The starting design is an 84-residue minibinder against a PA14 domain-containing protein from Fusarium.

Target sequence: MSSAQGFITSTQPGRFTATFNIDDGVYVFSGNVNPPTQPFQSNFATLEYNSVESLGGFQQFNGIIGSGNEVSFTFSDGTAIKGPLDIPVNPASQVSGTGSWSLS

Starting binder: MSEEVEKILKEFQEARDDPEKRIELARKLVKLYGLGEEAAEYIKENAFAYLANPALLKSYLEIKHRRKERKQRERLKKEKGENQ

This is the structural model for those sequences.
Amino acid sequence: MSSAQGFITSTQPGRFTATFNIDDGVYVFSGNVNPPTQPFQSNFATLEYNSVESLGGFQQFNGIIGSGNEVSFTFSDGTAIKGPLDIPVNPASQVSGTGSWSLS
Amino acid sequence: MSEEVEKILKEFQEARDDPEKRIELARKLVKLYGLGEEAAEYIKENAFAYLANPALLKSYLEIKHRRKERKQRERLKKEKGENQ
């Protein structure tokens, strides 16, 4: 299991991107959450992943936004994205969603 | 180059209450890494994260710098191979 640092940005309800710098690439996950949440932001997010090959294609995830002032997503393949929220989200919301990785 | 980058990163910390100065410093870093306006615009679009996390900004610029150098080396090798 490897780890990388990055950030999460949401500018529209229910939509977000998560960006991580790994080796020689900038990996961006673009996703949606259901139910839609207020916009959220994490400037110090952590990605846990098995290999860079797993950071590709369409992925499904479950998560929680707001619990312990954190955002946490767990992907179907065991990849995880976690980080502190820069602005609290109350009440906490359990979410699910989909999205895709791209290499910038 | 390393001393110049570290100087700018120190100025970054001293400018925490001046977002316009931090943007100016980020542009200086883009120039030091030999990158163009695409990199500068990307940094502006993600300024909340990069202004809060200069180490991540440096990491992004190093990635793009290495990719640009690799593309230049590959172009030069192709030109030499065609001459032989």

The binder rests its third and fourth helices on a patch of target strands and loops. From helix 3, Asn46, Ala49 and Tyr50 gather around target Phe7, while Ala52 and the following loop residue Asn53 meet target Asn43 and Phe44. Helix 4 runs from Leu56, beside target Gly6, Phe7 and Asn21, to Arg66 and Arg70, which pair with target Asp24.

All structures here, and every judgment of whether a change raises, lowers or preserves binding, are computed rather than measured. Each design is compared with the parent sequence, the best one up to that point, and changes are always in the binder.

## Design 1: Tyr50Trp

Tyr50Trp is predicted to bind about as well as the parent sequence, which is retained. The larger ring lies against target Phe7, as tyrosine does, so either aromatic seems to serve. Elsewhere, binder Tyr42 gains contact and a hydrogen bond with target Thr19, and binder Asn46 bonds to target Thr9, while binder Lys64 loses its hydrogen bond to the backbone of target Ser104.

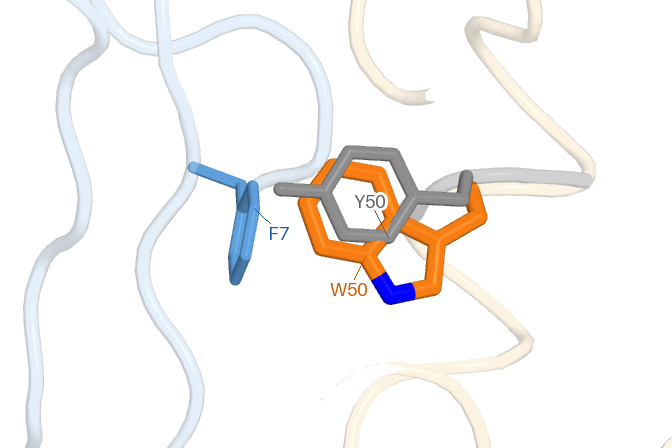
Tyr50Trp beside target Phe7, with the old side chain in gray, the new one in orange and target residues in blue. Throughout, dashed lines are the polar contacts of just the one model drawn; the discussion ignores those that don't recur across predictions.

## Design 2: Leu56Tyr

In the modelled complex, Leu56Tyr is an affinity-neutral change, and it is not kept. Leucine touches target Gly6, Phe7 and Asn21, with a backbone hydrogen bond to Asn21. Tyrosine trades Asn21 for target Gln5 and hydrogen-bonds to the Gly6 backbone, while binder Ile63 loses touch with target Val26. The gains and losses appear to cancel.

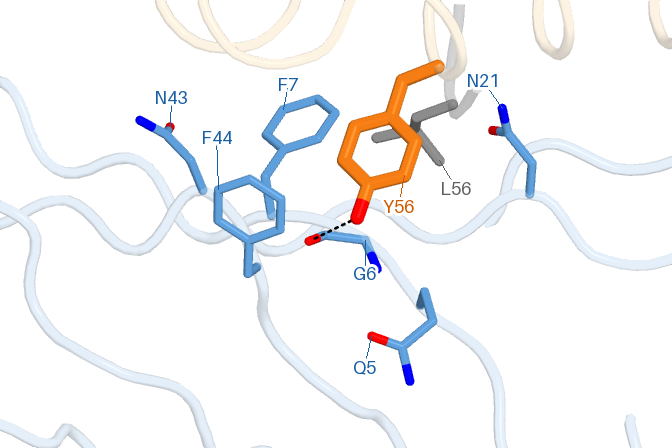
Leu56Tyr with target Gln5, Gly6, Phe7, Asn21, Asn43 and Phe44.

## Design 3: Tyr60Trp + Ile63Met

Per the model, Tyr60Trp + Ile63Met probably lowers affinity, and both changes are dropped. In the parent sequence, Tyr60 leans on target Val26, and Ile63 covers target Asn21, Asp24, Gly25 and Val26. The variant cannot be placed reliably on the target. A wider ring and a longer chain may crowd the surface around Val26, but their effects cannot be separated.

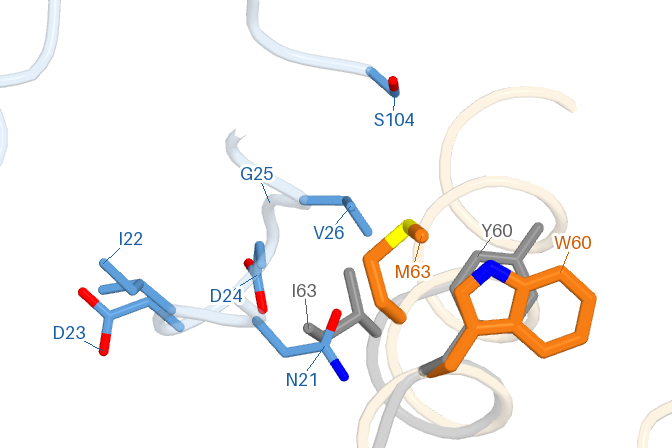
Tyr60Trp + Ile63Met with target Asn21 through Val26 and Ser104.

## Design 4: Asn53Met

In terms of predicted binding, Asn53Met is a large step backward and is set aside. Asn53 sits in the loop between the contacting helices, against target Phe44. Methionine might seem a natural partner for that ring, yet no dependable complex emerges. Asparagine's short polar side chain often stabilizes turns, so it may be helping to shape this loop.

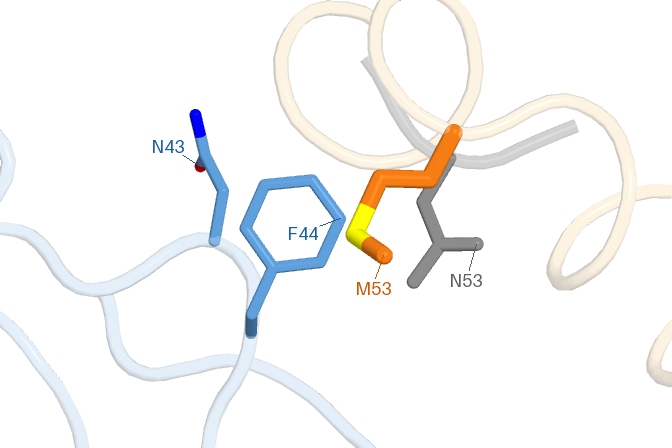
Asn53Met, laid onto the parent sequence's pose, with target Asn43 and Phe44.

## Design 5: Ala49Leu

Compared with the parent sequence, Ala49Leu produces much looser predicted binding and is rejected. The alanine methyl group on helix 3 meets target Phe7 directly. With leucine, the binder's placement becomes uncertain. Its hydrophobic chemistry suits a phenyl ring, so the likelier problem is that its bulk holds the helix away.

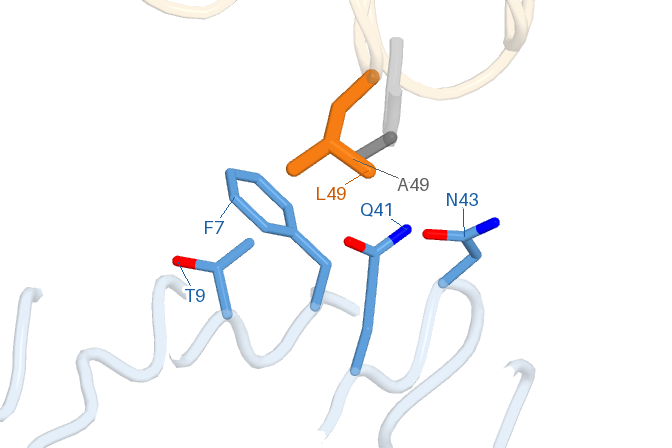
Ala49Leu with target Phe7, Thr9, Gln41 and Asn43.

## Design 6: Ala49Trp

Ala49Trp is computed to be a strongly affinity-reducing change, so alanine stays. An indole could in principle stack with target Phe7, but the close alanine contact gives way to a complex with no trustworthy arrangement. As with leucine, lack of room is the plausible cause.

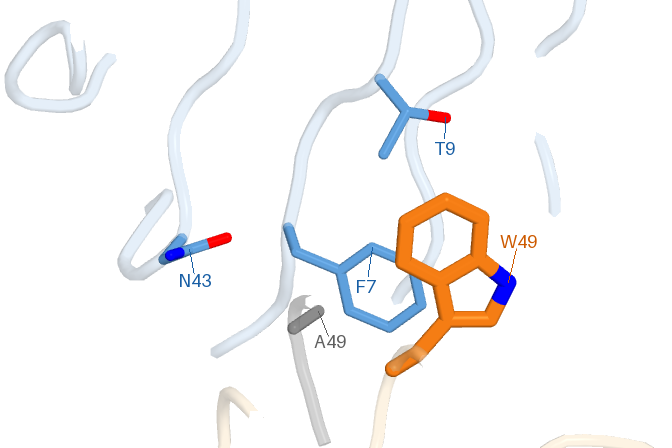
Ala49Trp with target Phe7, Thr9 and Asn43.

## Design 7: Asn46Asp

The model suggests that Asn46Asp does not alter affinity, and the parent sequence stands. Aspartate has nearly the shape of asparagine and keeps its contact with target Phe7. That contact apparently depends little on whether the side chain ends in an amide or a negative charge.

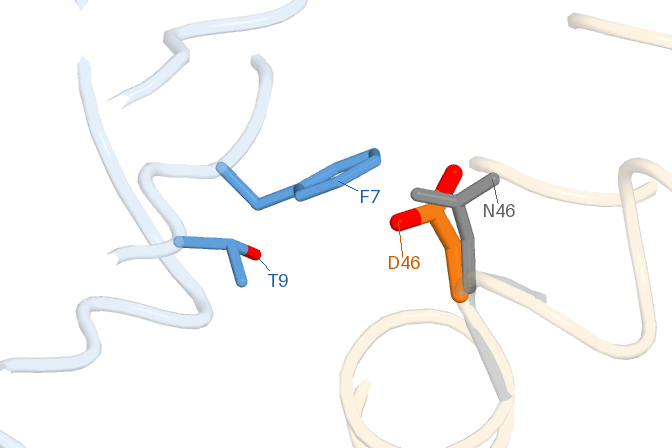
Asn46Asp with target Phe7 and Thr9.

## Design 8: Ile63Lys

For predicted binding, Ile63Lys falls far behind the parent sequence and is discarded. Isoleucine lies across target Asn21, Asp24, Gly25 and Val26. Lysine could conceivably pair with Asp24, but the binder finds no convincing position. A compact, branched side chain probably fits over Gly25 and Val26 better than a long one whose charge needs water or a well-placed partner.

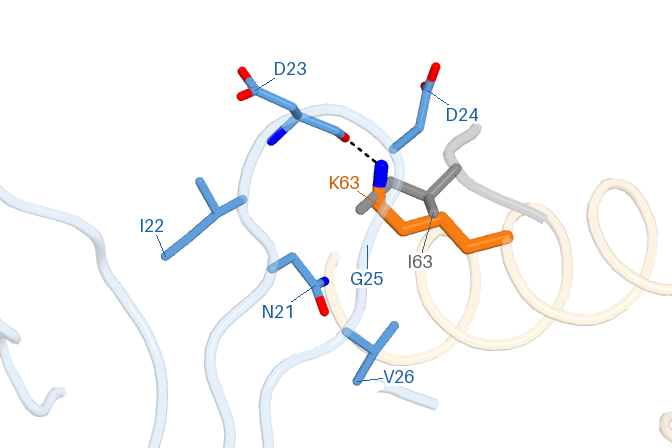
Ile63Lys with target Asn21 through Val26.

## Design 9: Ala49Glu

Ala49Glu gives far looser modelled binding than the parent sequence and is not adopted. Glutamate brings both length and charge to the spot where alanine meets target Phe7, and the docking is again unresolved. Aliphatic, aromatic and acidic replacements all fare badly here, which points to size as the shared problem.

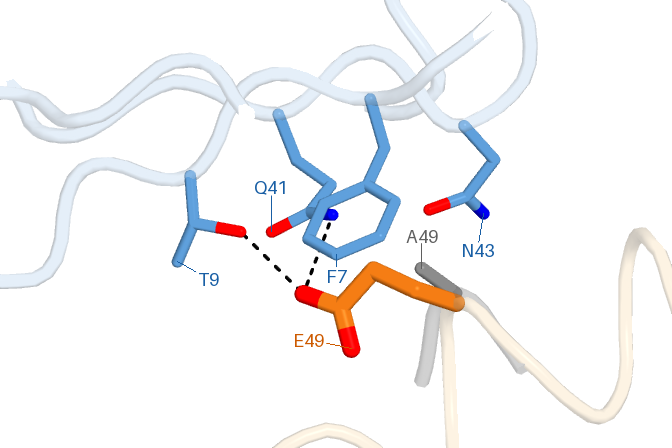
Ala49Glu with target Phe7, Thr9, Gln41 and Asn43.

## Design 10: Ile63His + Arg70His

The Ile63His + Arg70His variant is predicted to reduce affinity sharply, and neither change is kept. It puts a flat polar ring where isoleucine covers target Asn21 and Asp24 through Val26. It also replaces the arginine that forms a salt bridge with target Asp24 by a shorter, mostly neutral residue. No reliable complex results, and either change could be responsible.

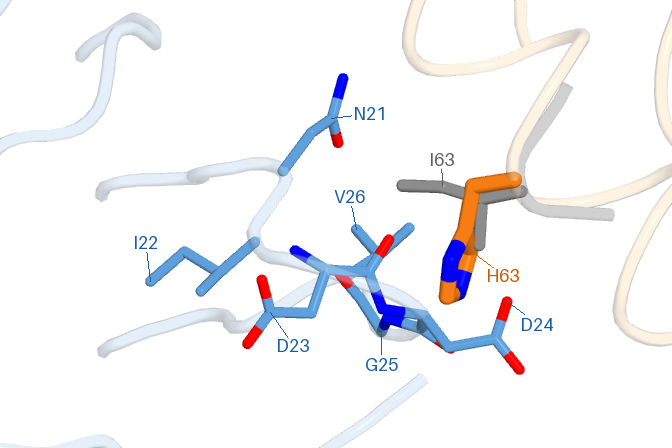
Ile63His, laid onto the parent sequence's pose, with target Asn21 through Val26.

## Design 11: Lys64Ala + Arg66Met

According to the model, Lys64Ala + Arg66Met probably lowers affinity a great deal, so the pair is dropped. In the parent sequence, Lys64 hydrogen-bonds to the backbone of target Ser104, while Arg66 bonds to the backbone of target Asp23 and pairs with Asp24. Neither replacement side chain can make such bonds, and the binding mode becomes uncertain. This design alone cannot say which loss matters more.

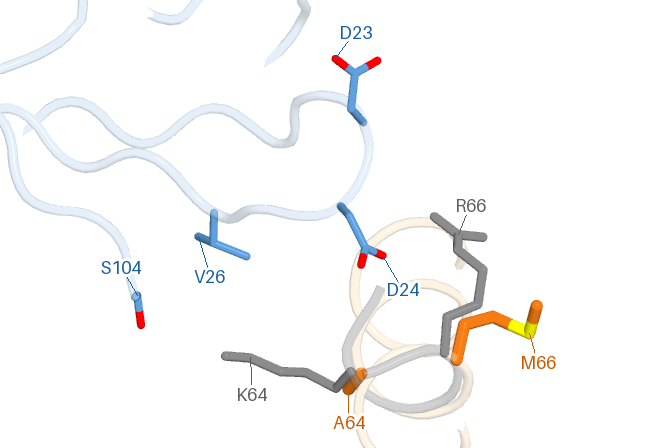
Lys64Ala + Arg66Met, laid onto the parent sequence's pose, with target Asp23, Asp24, Val26 and Ser104.

## Design 12: Asn46Pro + Ile63Ala

In computed binding, Asn46Pro + Ile63Ala is a major step back and goes no further. Proline may distort helix 3 where asparagine touches target Phe7, and alanine offers much less surface than isoleucine to target Asn21 and Asp24 through Val26. The binder has no well-defined placement, and with both helices altered the cause remains open.

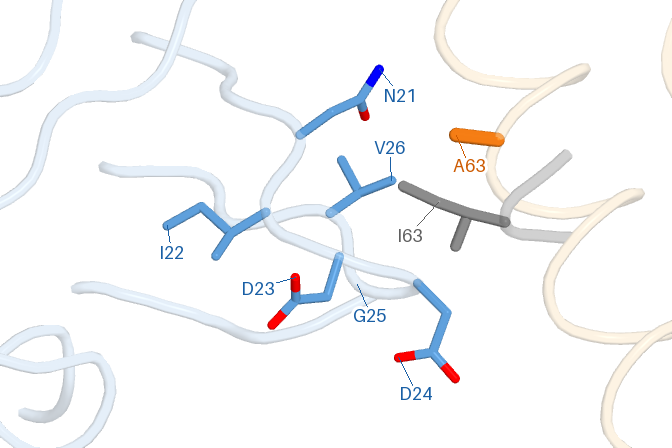
Ile63Ala with target Asn21 through Val26.

## Design 13: Arg66Met + Arg70Met

Arg66Met + Arg70Met produces predicted binding equivalent to that of the parent sequence, which remains in place. The salt bridges to target Asp24 disappear, as does the hydrogen bond to the target Asp23 backbone. Binder Met66 still touches Asp24, while Met70 makes no lasting contact. These charge pairs seem dispensable, perhaps because water competes for them. By inference, Lys64Ala is the stronger suspect in design 11, although it is not tested alone.

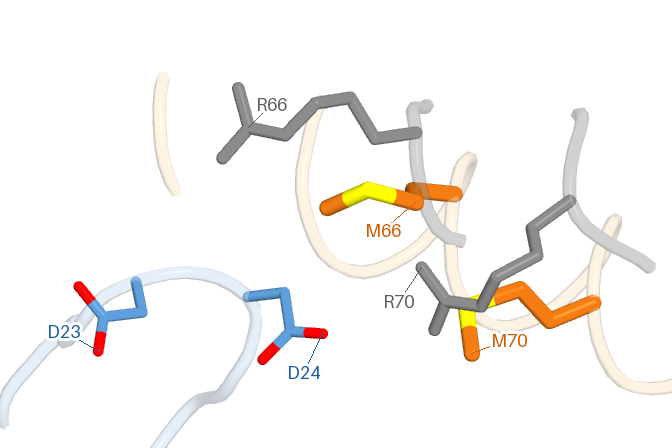
Arg66Met + Arg70Met with target Asp23 and Asp24.

## Design 14: Ser59Pro

In the modelled complex, Ser59Pro is a severely affinity-reducing change, and serine stays. Ser59 hydrogen-bonds to target Asn21 from within helix 4. Proline has neither that hydroxyl nor the backbone NH a helix relies on, and no credible binding position is found. A distorted helix could displace the neighbouring contacts as well.

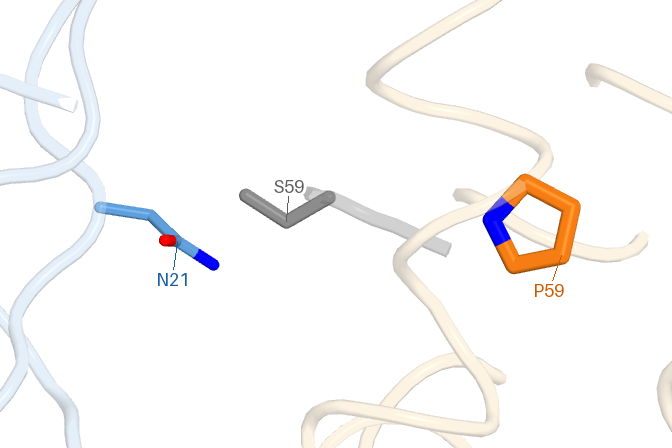
Ser59Pro, laid onto the parent sequence's pose, with target Asn21.

## Design 15: Met1His

Per the model, Met1His probably boosts affinity, and it enters the parent sequence. The position lies at the binder's N-terminus, where neither methionine nor histidine has a persistent contact with the target. The contacts do not explain this gain.

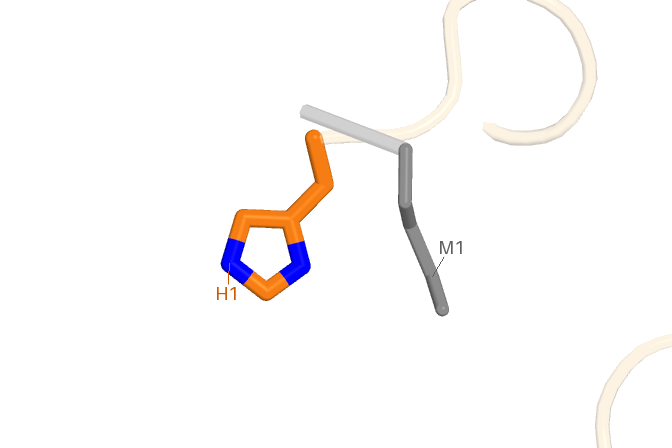
Met1His, with no target residue close enough to be drawn.

## Design 16: Ser59His

In terms of predicted binding, Ser59His is neither a gain nor a loss against the parent sequence, now carrying His1, and is not kept. Histidine rests against target Asn21 in place of serine's hydrogen bond. That bond thus seems replaceable, which suggests that proline's trouble here lies in the backbone.

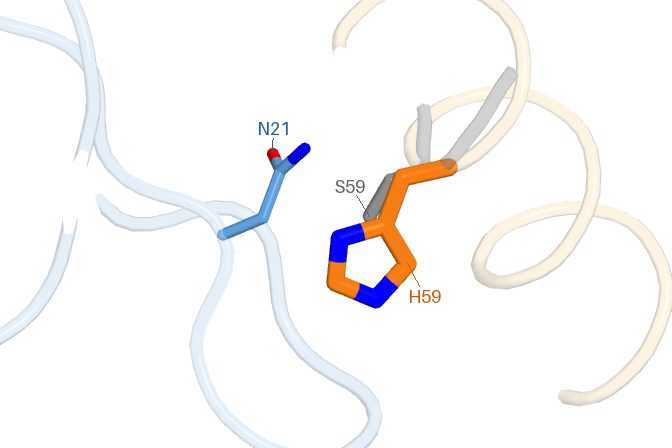
Ser59His with target Asn21.

## Design 17: Tyr42Phe + Ile63Thr

Compared with the parent sequence, Tyr42Phe + Ile63Thr produces much tighter predicted binding, and both changes are carried forward. On helix 3, Tyr42 only grazes target Phe7 and Thr19, whereas phenylalanine settles against target Thr19 and Val28. Without its hydroxyl, the ring may sit more easily on their methyl groups. Thr63 keeps isoleucine's contacts with target Asn21, Asp24, Gly25 and Val26. It is likewise branched at the beta carbon, but smaller and more polar, which may suit this partly polar patch.

Nearby, binder Lys64 gains contact with target Val26, and binder Arg67 forms a salt bridge with target Asp24 as Arg66 loses its own. Binder Ala52 loses contact with target Phe44, and binder Leu56 its backbone hydrogen bond to target Asn21. Neither change is tested alone, so the credit belongs to the pair.

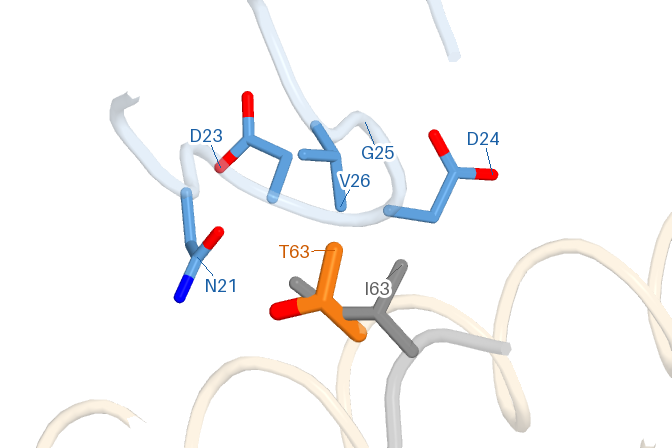
Ile63Thr with target Asn21, Asp23, Asp24, Gly25 and Val26.

## Design 18: Ser59Glu

Ser59Glu is predicted to be an affinity-neutral change, leaving the parent sequence as it is. Glutamate hydrogen-bonds to target Asn21, as serine does, and also lies against it, while binder Leu56 loses contact with target Gln5. Like histidine, it suggests that this position has room for larger polar side chains without rewarding them.

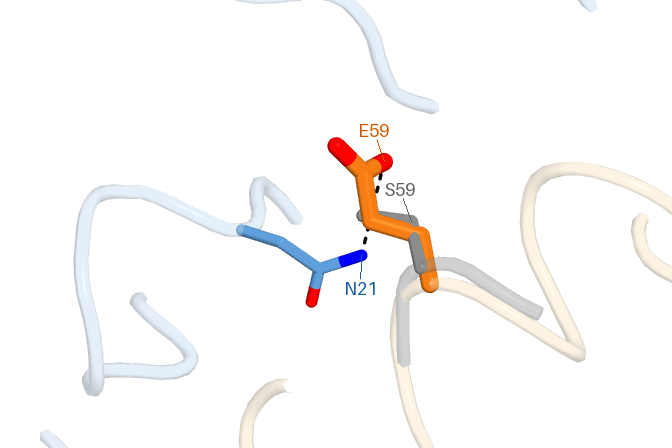
Ser59Glu with target Asn21.

## The resulting binder

The best design overall is design 17, carrying Met1His + Tyr42Phe + Ile63Thr. It is predicted to bind far better than the starting design, and its interface is modelled with confidence.

Final binder: HSEEVEKILKEFQEARDDPEKRIELARKLVKLYGLGEEAAEFIKENAFAYLANPALLKSYLETKHRRKERKQRERLKKEKGENQ

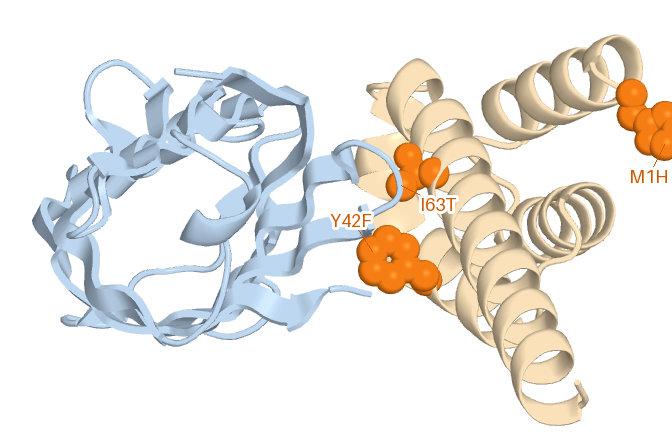
The whole final complex, with the target in pale blue, the binder in pale orange and side chains that differ from the start as orange spheres.

## What this target wants

The predictions favor a close fit of helix 3 against target Phe7. Binder position 49 is best left as alanine, since every larger residue tried is heavily penalized. Position 50 accepts tyrosine or tryptophan, and position 46 asparagine or aspartate. In the following loop, asparagine is preferred to methionine at position 53, where it finally touches target Phe44 and hydrogen-bonds to the backbone of target Asn43.

On helix 4, the predictions favor a compact, beta-branched residue at position 63, over target Asn21 and Asp24 through Val26. The best combination pairs Thr63 with Phe42, which reaches target Thr19 and Val28. Lysine at 63 should be avoided, while methionine, histidine and alanine are suspect but appear only alongside other changes. Binder Tyr60 and Lys64, both against target Val26, are worth keeping on similarly indirect evidence.

There is more freedom at binder position 56, which takes leucine or tyrosine, and at 59, which takes serine, histidine or glutamate but not helix-breaking proline. The salt bridges from binder Arg66 and Arg70 to target Asp24 appear optional, and His1 is favored for no visible structural reason. Overall, the predictions favor intact helices and side chains sized to this surface over added bulk or charge.